# Antibody Fv variants against stage V sporulation protein S

Target, bacterial stage V sporulation protein S: MEVLRVASSSNPKSVAGAIAAVLEQDKQVELLAVGAGAVNQAVKSIAVTRGYVAPKGIELLTMIAFAKIEIDGNEKTAIKFLVEAR

Starting antibody Fv: VH: EVQLVESGGGVVQPGRSLRLSCAASGFSIGFRALHWVRQAPGKGPEWVAVIHHDGNEKHSADSVKGRFTISRDNSFNTLYLQMNSLGPEDTAVYYCARFLWDDDIIIISSNGVFWGQGTLVTVSS VL: QSVLTQPPSVSGAPGQRVTISCTGSSSNIGAGLSVHWYQQLPGRAPKLLIFDNYRRPSGVPDRFSGSKSGTSASLAITGLQTEDEAYYYCQSYDKKEKRAVFGGGTKVTVL

Binder residues carry H: (heavy) or L: (light), target residues have no prefix, and numbering is sequential along each chain. The site spans a strand (V3 to R5), the following loop and a helix (K13 to Q25). Initially, CDR-H3 pairs with the strand backbone, CDR-H1 rests against the helix, and L:D52 forms a salt bridge with R5. All structures and outcomes are computed, not measured.

## H:G55E + H:D104G + H:I108L

The H:G55E + H:D104G + H:I108L candidate is predicted to bind better than the start and becomes the working design. In CDR-H3, H:D104 only grazes S9 and S10, whereas glycine makes a backbone hydrogen bond to S10. H:L108 keeps the pairing with V3 and extends its packing to R5. Position H:55 in CDR-H2 has no lasting contact in either form. Glycine may let the loop settle closer, although the changes are not separated here.

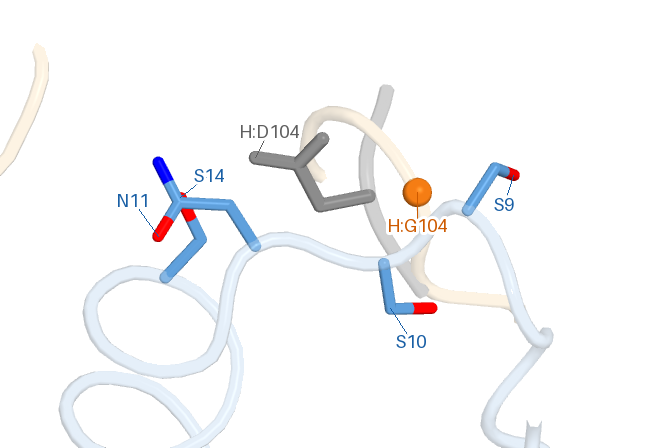
H:D104G beside S9, S10, N11 and S14, with the old side chain gray, the new one orange and target residues blue. Each close-up shows one of several predicted models, with close polar atoms joined by dashes; the text goes by what most predictions agree on, which may be fewer bonds.

## H:F31Y + H:I106L + L:K98R

H:F31Y + H:I106L + L:K98R is expected to give a better binder and is carried forward. In CDR-H1, phenylalanine lies against G17, A20, A21, E24 and Y52, while tyrosine retains only Y52. Its neighbor H:R32, however, gains contact with G17 and a hydrogen bond to the S14 backbone. H:L106 preserves the pairing with R5, and L:R98 in CDR-L3 comes just within reach of N11 and S14. No single change can be credited.

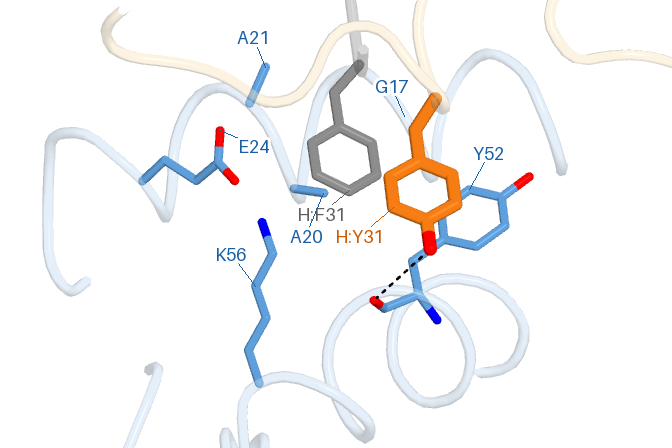
H:F31Y with G17, A20, A21, E24, Y52 and K56.

## H:L108R

The predicted effect of H:L108R on binding is unfavorable, so leucine stays. Arginine still touches V3 but loses the backbone hydrogen bond to it, and the bond from H:G104 to S10 also disappears. A positive charge near R5 may unsettle the strand pairing.

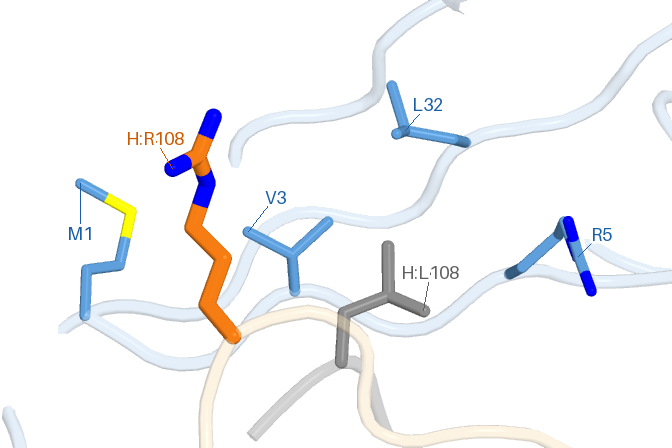
H:L108R with M1, V3, R5 and L32 of the target.

## H:F27I + H:R98Y + H:I105L

In modelled binding, H:F27I + H:R98Y + H:I105L underperforms the working design and is dropped. Positions H:27 and H:98 only skim the helix before and after. At H:105, leucine keeps V15 but loses A18, while H:H53 stops packing against K13 and S14. Either altered helix packing or weaker support of the binder's loops could be responsible.

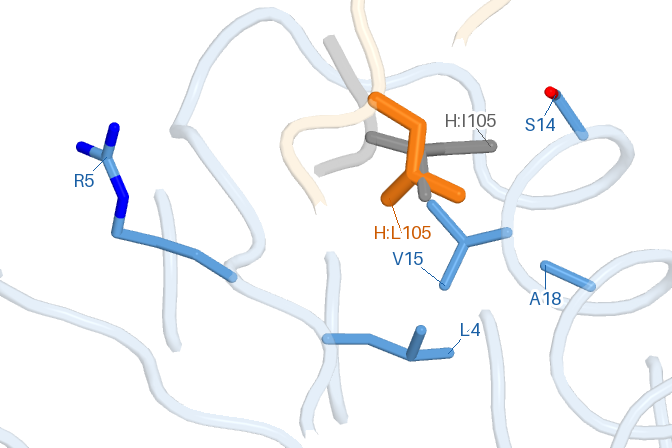
H:I105L with target residues L4, R5, S14, V15 and A18.

## H:G104I

H:G104I is expected to make a poorer binder, and glycine is retained. The backbone hydrogen bond to S10 survives, but H:R32 releases S14 and G17, and H:I107 leaves E2. A bulky, branched side chain may restrict CDR-H3 here and shift contacts elsewhere.

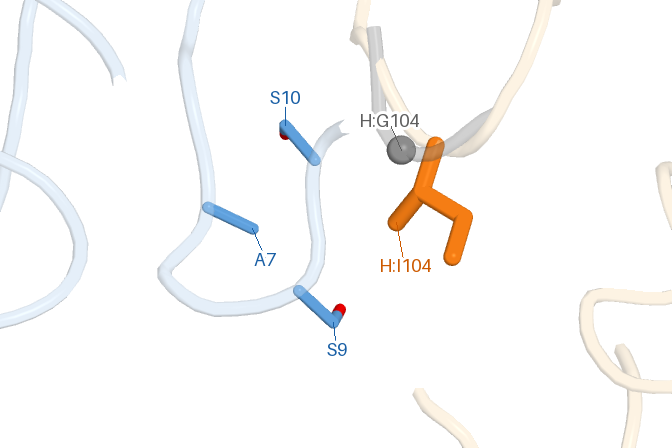
H:G104I beside A7, S9 and S10.

## H:I105V + L:K95G

The computed effect of H:I105V + L:K95G on binding is favorable, and both changes join the working design. The shorter valine holds V15 and gives up A18, while L:95 in CDR-L3 has no persistent contact either way. H:Y31 gains G17, A20 and A21 as H:R32 loses S14 and G17. The contacts do not readily explain the gain, since similar shifts accompany the rejected H:G104I.

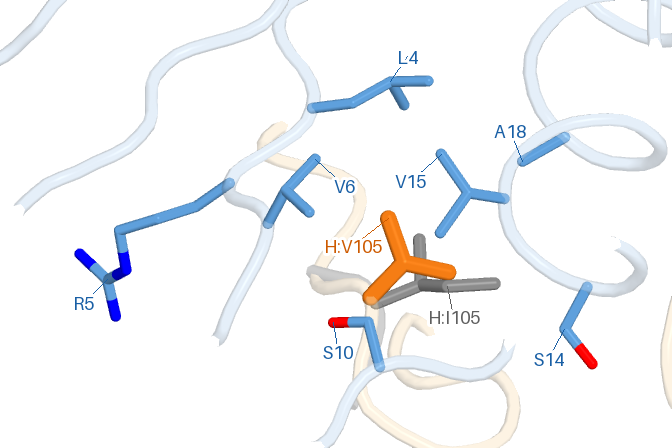
H:I105V among target residues including L4, V6, V15 and A18.

## H:W101E

The H:W101E candidate outperforms the working design in predicted binding and replaces it. Neither side chain at this CDR-H3 position engages the target consistently. Nearby, H:D103 trades a hydrogen bond to N11 for one to S14, against which it also packs, and H:H53 bonds to the K13 backbone. The benefit appears indirect, perhaps arising from loop shape.

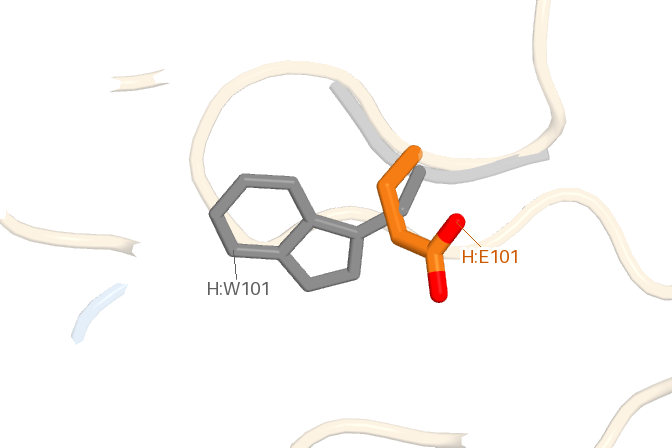
H:W101E, with no target residue close enough to be drawn.

## H:Y31I + L:S34N

H:Y31I + L:S34N is predicted to give a far poorer binder and is discarded. Isoleucine covers G17, A20 and A21 but lacks tyrosine's contacts with E24 and Y52 and its hydrogen bond to K56. In CDR-L1, asparagine bonds to R5 as serine does. Loss of the ring and hydroxyl is a plausible cause, though the light-chain change may contribute.

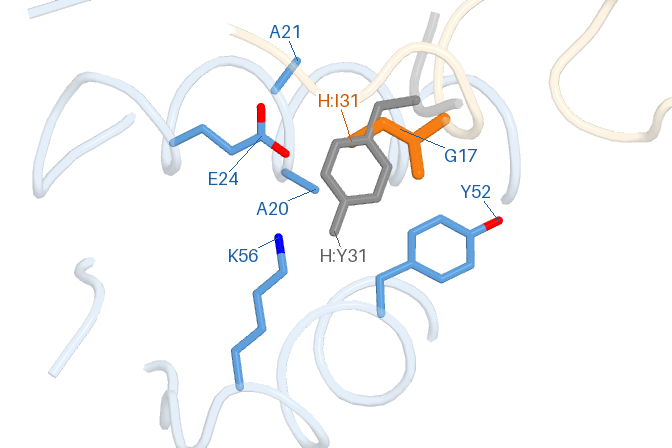
H:Y31I with G17, A20, A21, E24, Y52 and K56.

## H:L108F

The modelled effect of H:L108F on binding is strongly unfavorable, and leucine remains. Both residues pair with the V3 backbone and lie against V3 and R5, and the candidate even adds a salt bridge from L:K68 to D72. These contacts leave the large loss unexplained. A rigid ring may fit this strand surface less well than an aliphatic chain.

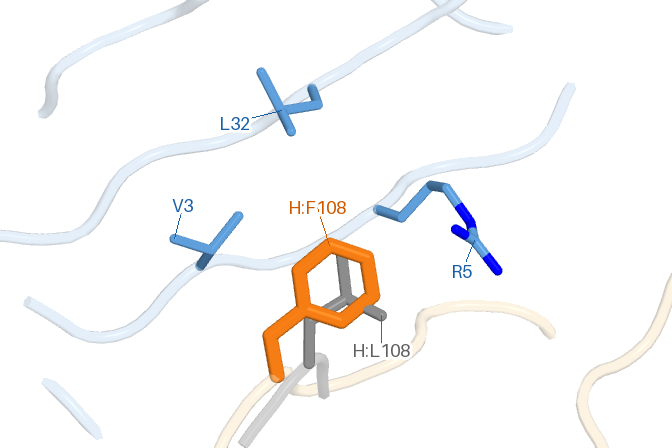
H:L108F with V3, R5 and L32 of the target.

## L:N28K

L:N28K is expected to yield a better binder and is adopted. Neither residue at this CDR-L1 position holds a target contact. Elsewhere, the L:G32 backbone bonds to D72 and framework residue L:K68 forms a salt bridge with it, while H:H53 loses its bond to K13. Added positive charge may favor approach to this acidic loop.

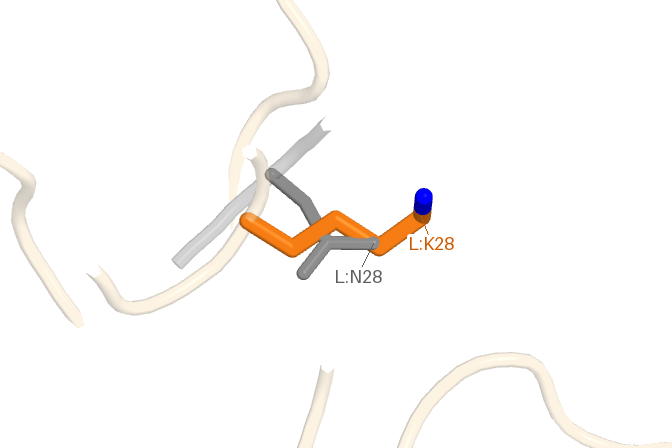
L:N28K, with no target residue near enough to show.

## H:Y31N

Predicted binding of H:Y31N falls below that of the working design, which keeps tyrosine. Asparagine retains G17 and A21 and hydrogen bonds to E24, but forfeits packing against A20 and E24 and the bond to K56. As with isoleucine, the shorter side chain seems unable to cover the helix and also reach K56.

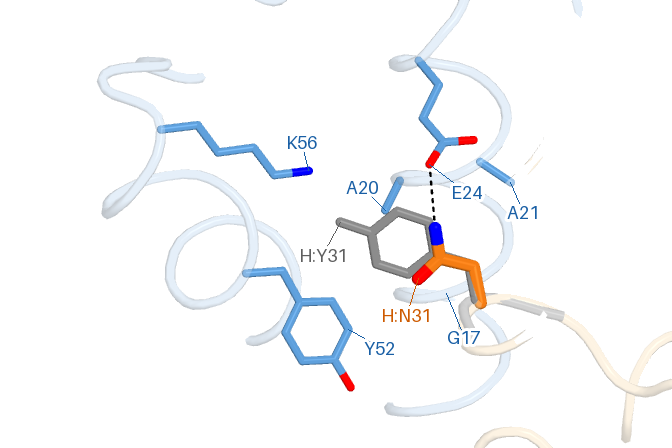
H:Y31N with G17, A20, A21, E24, Y52 and K56.

## H:R32Y

H:R32Y is computed to make a much poorer binder and is rejected. Arginine rests against A18 and A21, whereas tyrosine meets only A21. A long, flexible side chain may follow this alanine patch better than a ring, although the contact change is modest for so large a loss.

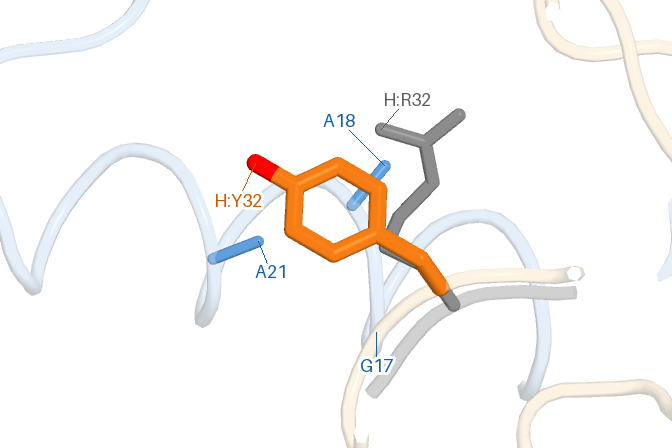
H:R32Y beside G17, A18 and A21.

## H:D103L + L:Y54H

The predicted effect of H:D103L + L:Y54H on binding is strongly unfavorable, and neither change is kept. Leucine preserves the backbone bond with N11 and the packing against N11 and S14, but its side chain cannot hydrogen bond to S14. In CDR-L2, histidine loses tyrosine's marginal contact with E70, and elsewhere H:R32 leaves A18. The polar patch probably suits aspartate better, but its share is not isolated.

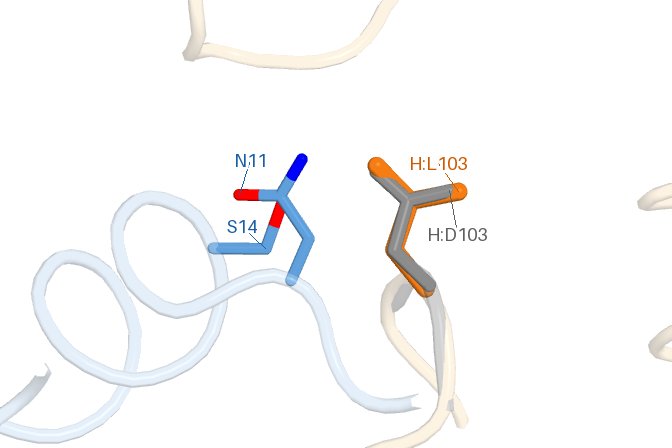
H:D103L beside N11 and S14.

## H:L106Q

The H:L106Q candidate trails the working design in modelled binding and is set aside. Glutamine maintains backbone pairing and packing with R5 and adds a hydrogen bond to it, while L:S34 loses its own bond to R5. The exchange may bring too little to offset the cost of removing water from an amide.

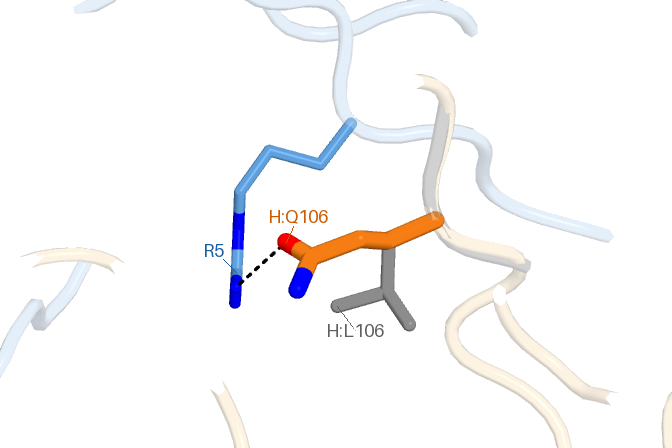
H:L106Q beside R5.

## H:G104A + H:L106I + L:G32V

H:G104A + H:L106I + L:G32V is expected to produce a far poorer binder and is not retained. Alanine keeps the bond to S10 and adds packing against S9 and S10, and isoleucine preserves the R5 contacts. However, L:V32 loses glycine's bond to D72, and H:D103 loses its backbone bond with N11. One or both glycines may permit loop shapes that larger residues disfavor.

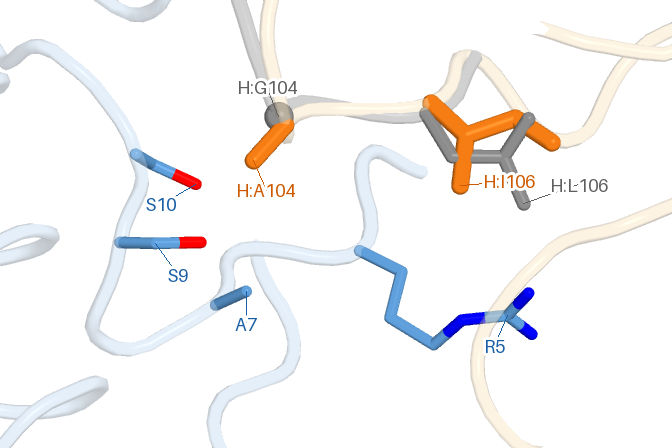
H:G104A + H:L106I with R5, A7, S9 and S10.

## H:R32S + L:G32N

The computed effect of H:R32S + L:G32N on binding is unfavorable, leaving the working design unchanged. Serine gives up arginine's contacts with A18 and A21, probably because it is too short. Asparagine, like valine at L:32, lacks the backbone bond to D72. Either loss could account for the result.

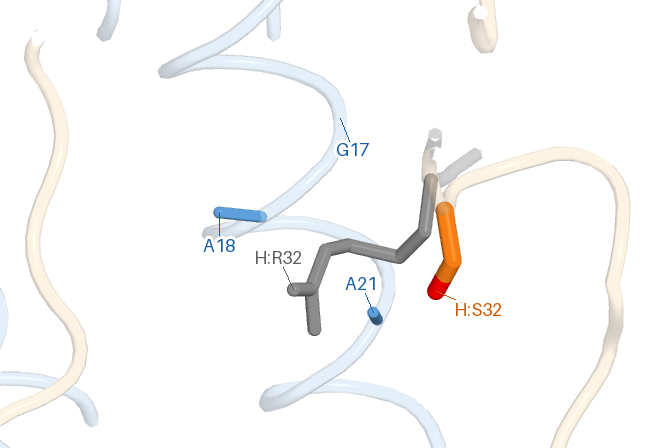
H:R32S beside G17, A18 and A21.

## Final design and target preferences

The best design carries H:F31Y + H:G55E + H:W101E + H:D104G + H:I105V + H:I106L + H:I108L + L:N28K + L:K95G + L:K98R. It is predicted to bind far better than the start, and its interface is modelled with confidence.

Final sequence: VH: EVQLVESGGGVVQPGRSLRLSCAASGFSIGYRALHWVRQAPGKGPEWVAVIHHDENEKHSADSVKGRFTISRDNSFNTLYLQMNSLGPEDTAVYYCARFLEDDGVLILSSNGVFWGQGTLVTVSS VL: QSVLTQPPSVSGAPGQRVTISCTGSSSKIGAGLSVHWYQQLPGRAPKLLIFDNYRRPSGVPDRFSGSKSGTSASLAITGLQTEDEAYYYCQSYDGKERRAVFGGGTKVTVL

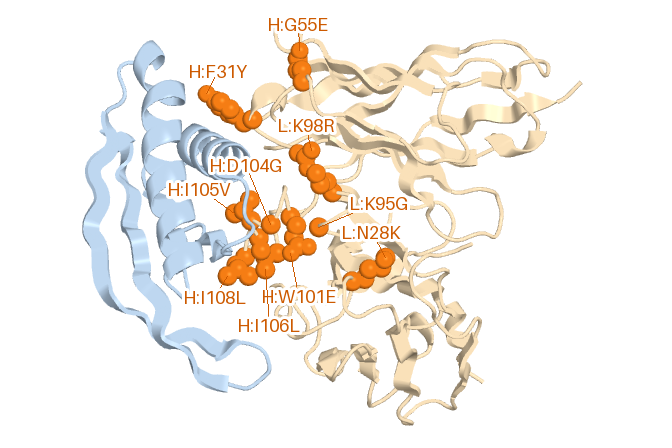
The final complex, with the target pale blue, the binder pale orange and side chains that differ from the start as orange spheres.

The predictions favor a CDR-H3 that pairs backbone to backbone with R5 and V3, through leucines at H:106 and H:108. Aliphatic H:V105 and H:I107 cover the target's V15 and L4. Against the polar stretch of S10, N11 and S14, the preferred combination is aspartate at H:103 and glycine at H:104.

On the helix, the predictions favor side chains with reach: tyrosine at H:31 to span G17 through E24 and bond to K56, and arginine at H:32 across A18 and A21. H:S28 and H:H53 add hydrogen bonds to E24 and Y52, respectively. The light chain holds R5 through L:S34 and acidic L:D52, and D72 through the L:G32 backbone and basic L:K68. Glutamate at H:101 and lysine at L:28 each improve predicted binding without lasting target contact.

Single changes argue against arginine or phenylalanine at H:108, glutamine at H:106, isoleucine at H:104, asparagine at H:31 and tyrosine at H:32. Replacing L:G32, shortening H:R32 or making H:103 hydrophobic also appears unfavorable, although that evidence comes only from combined changes.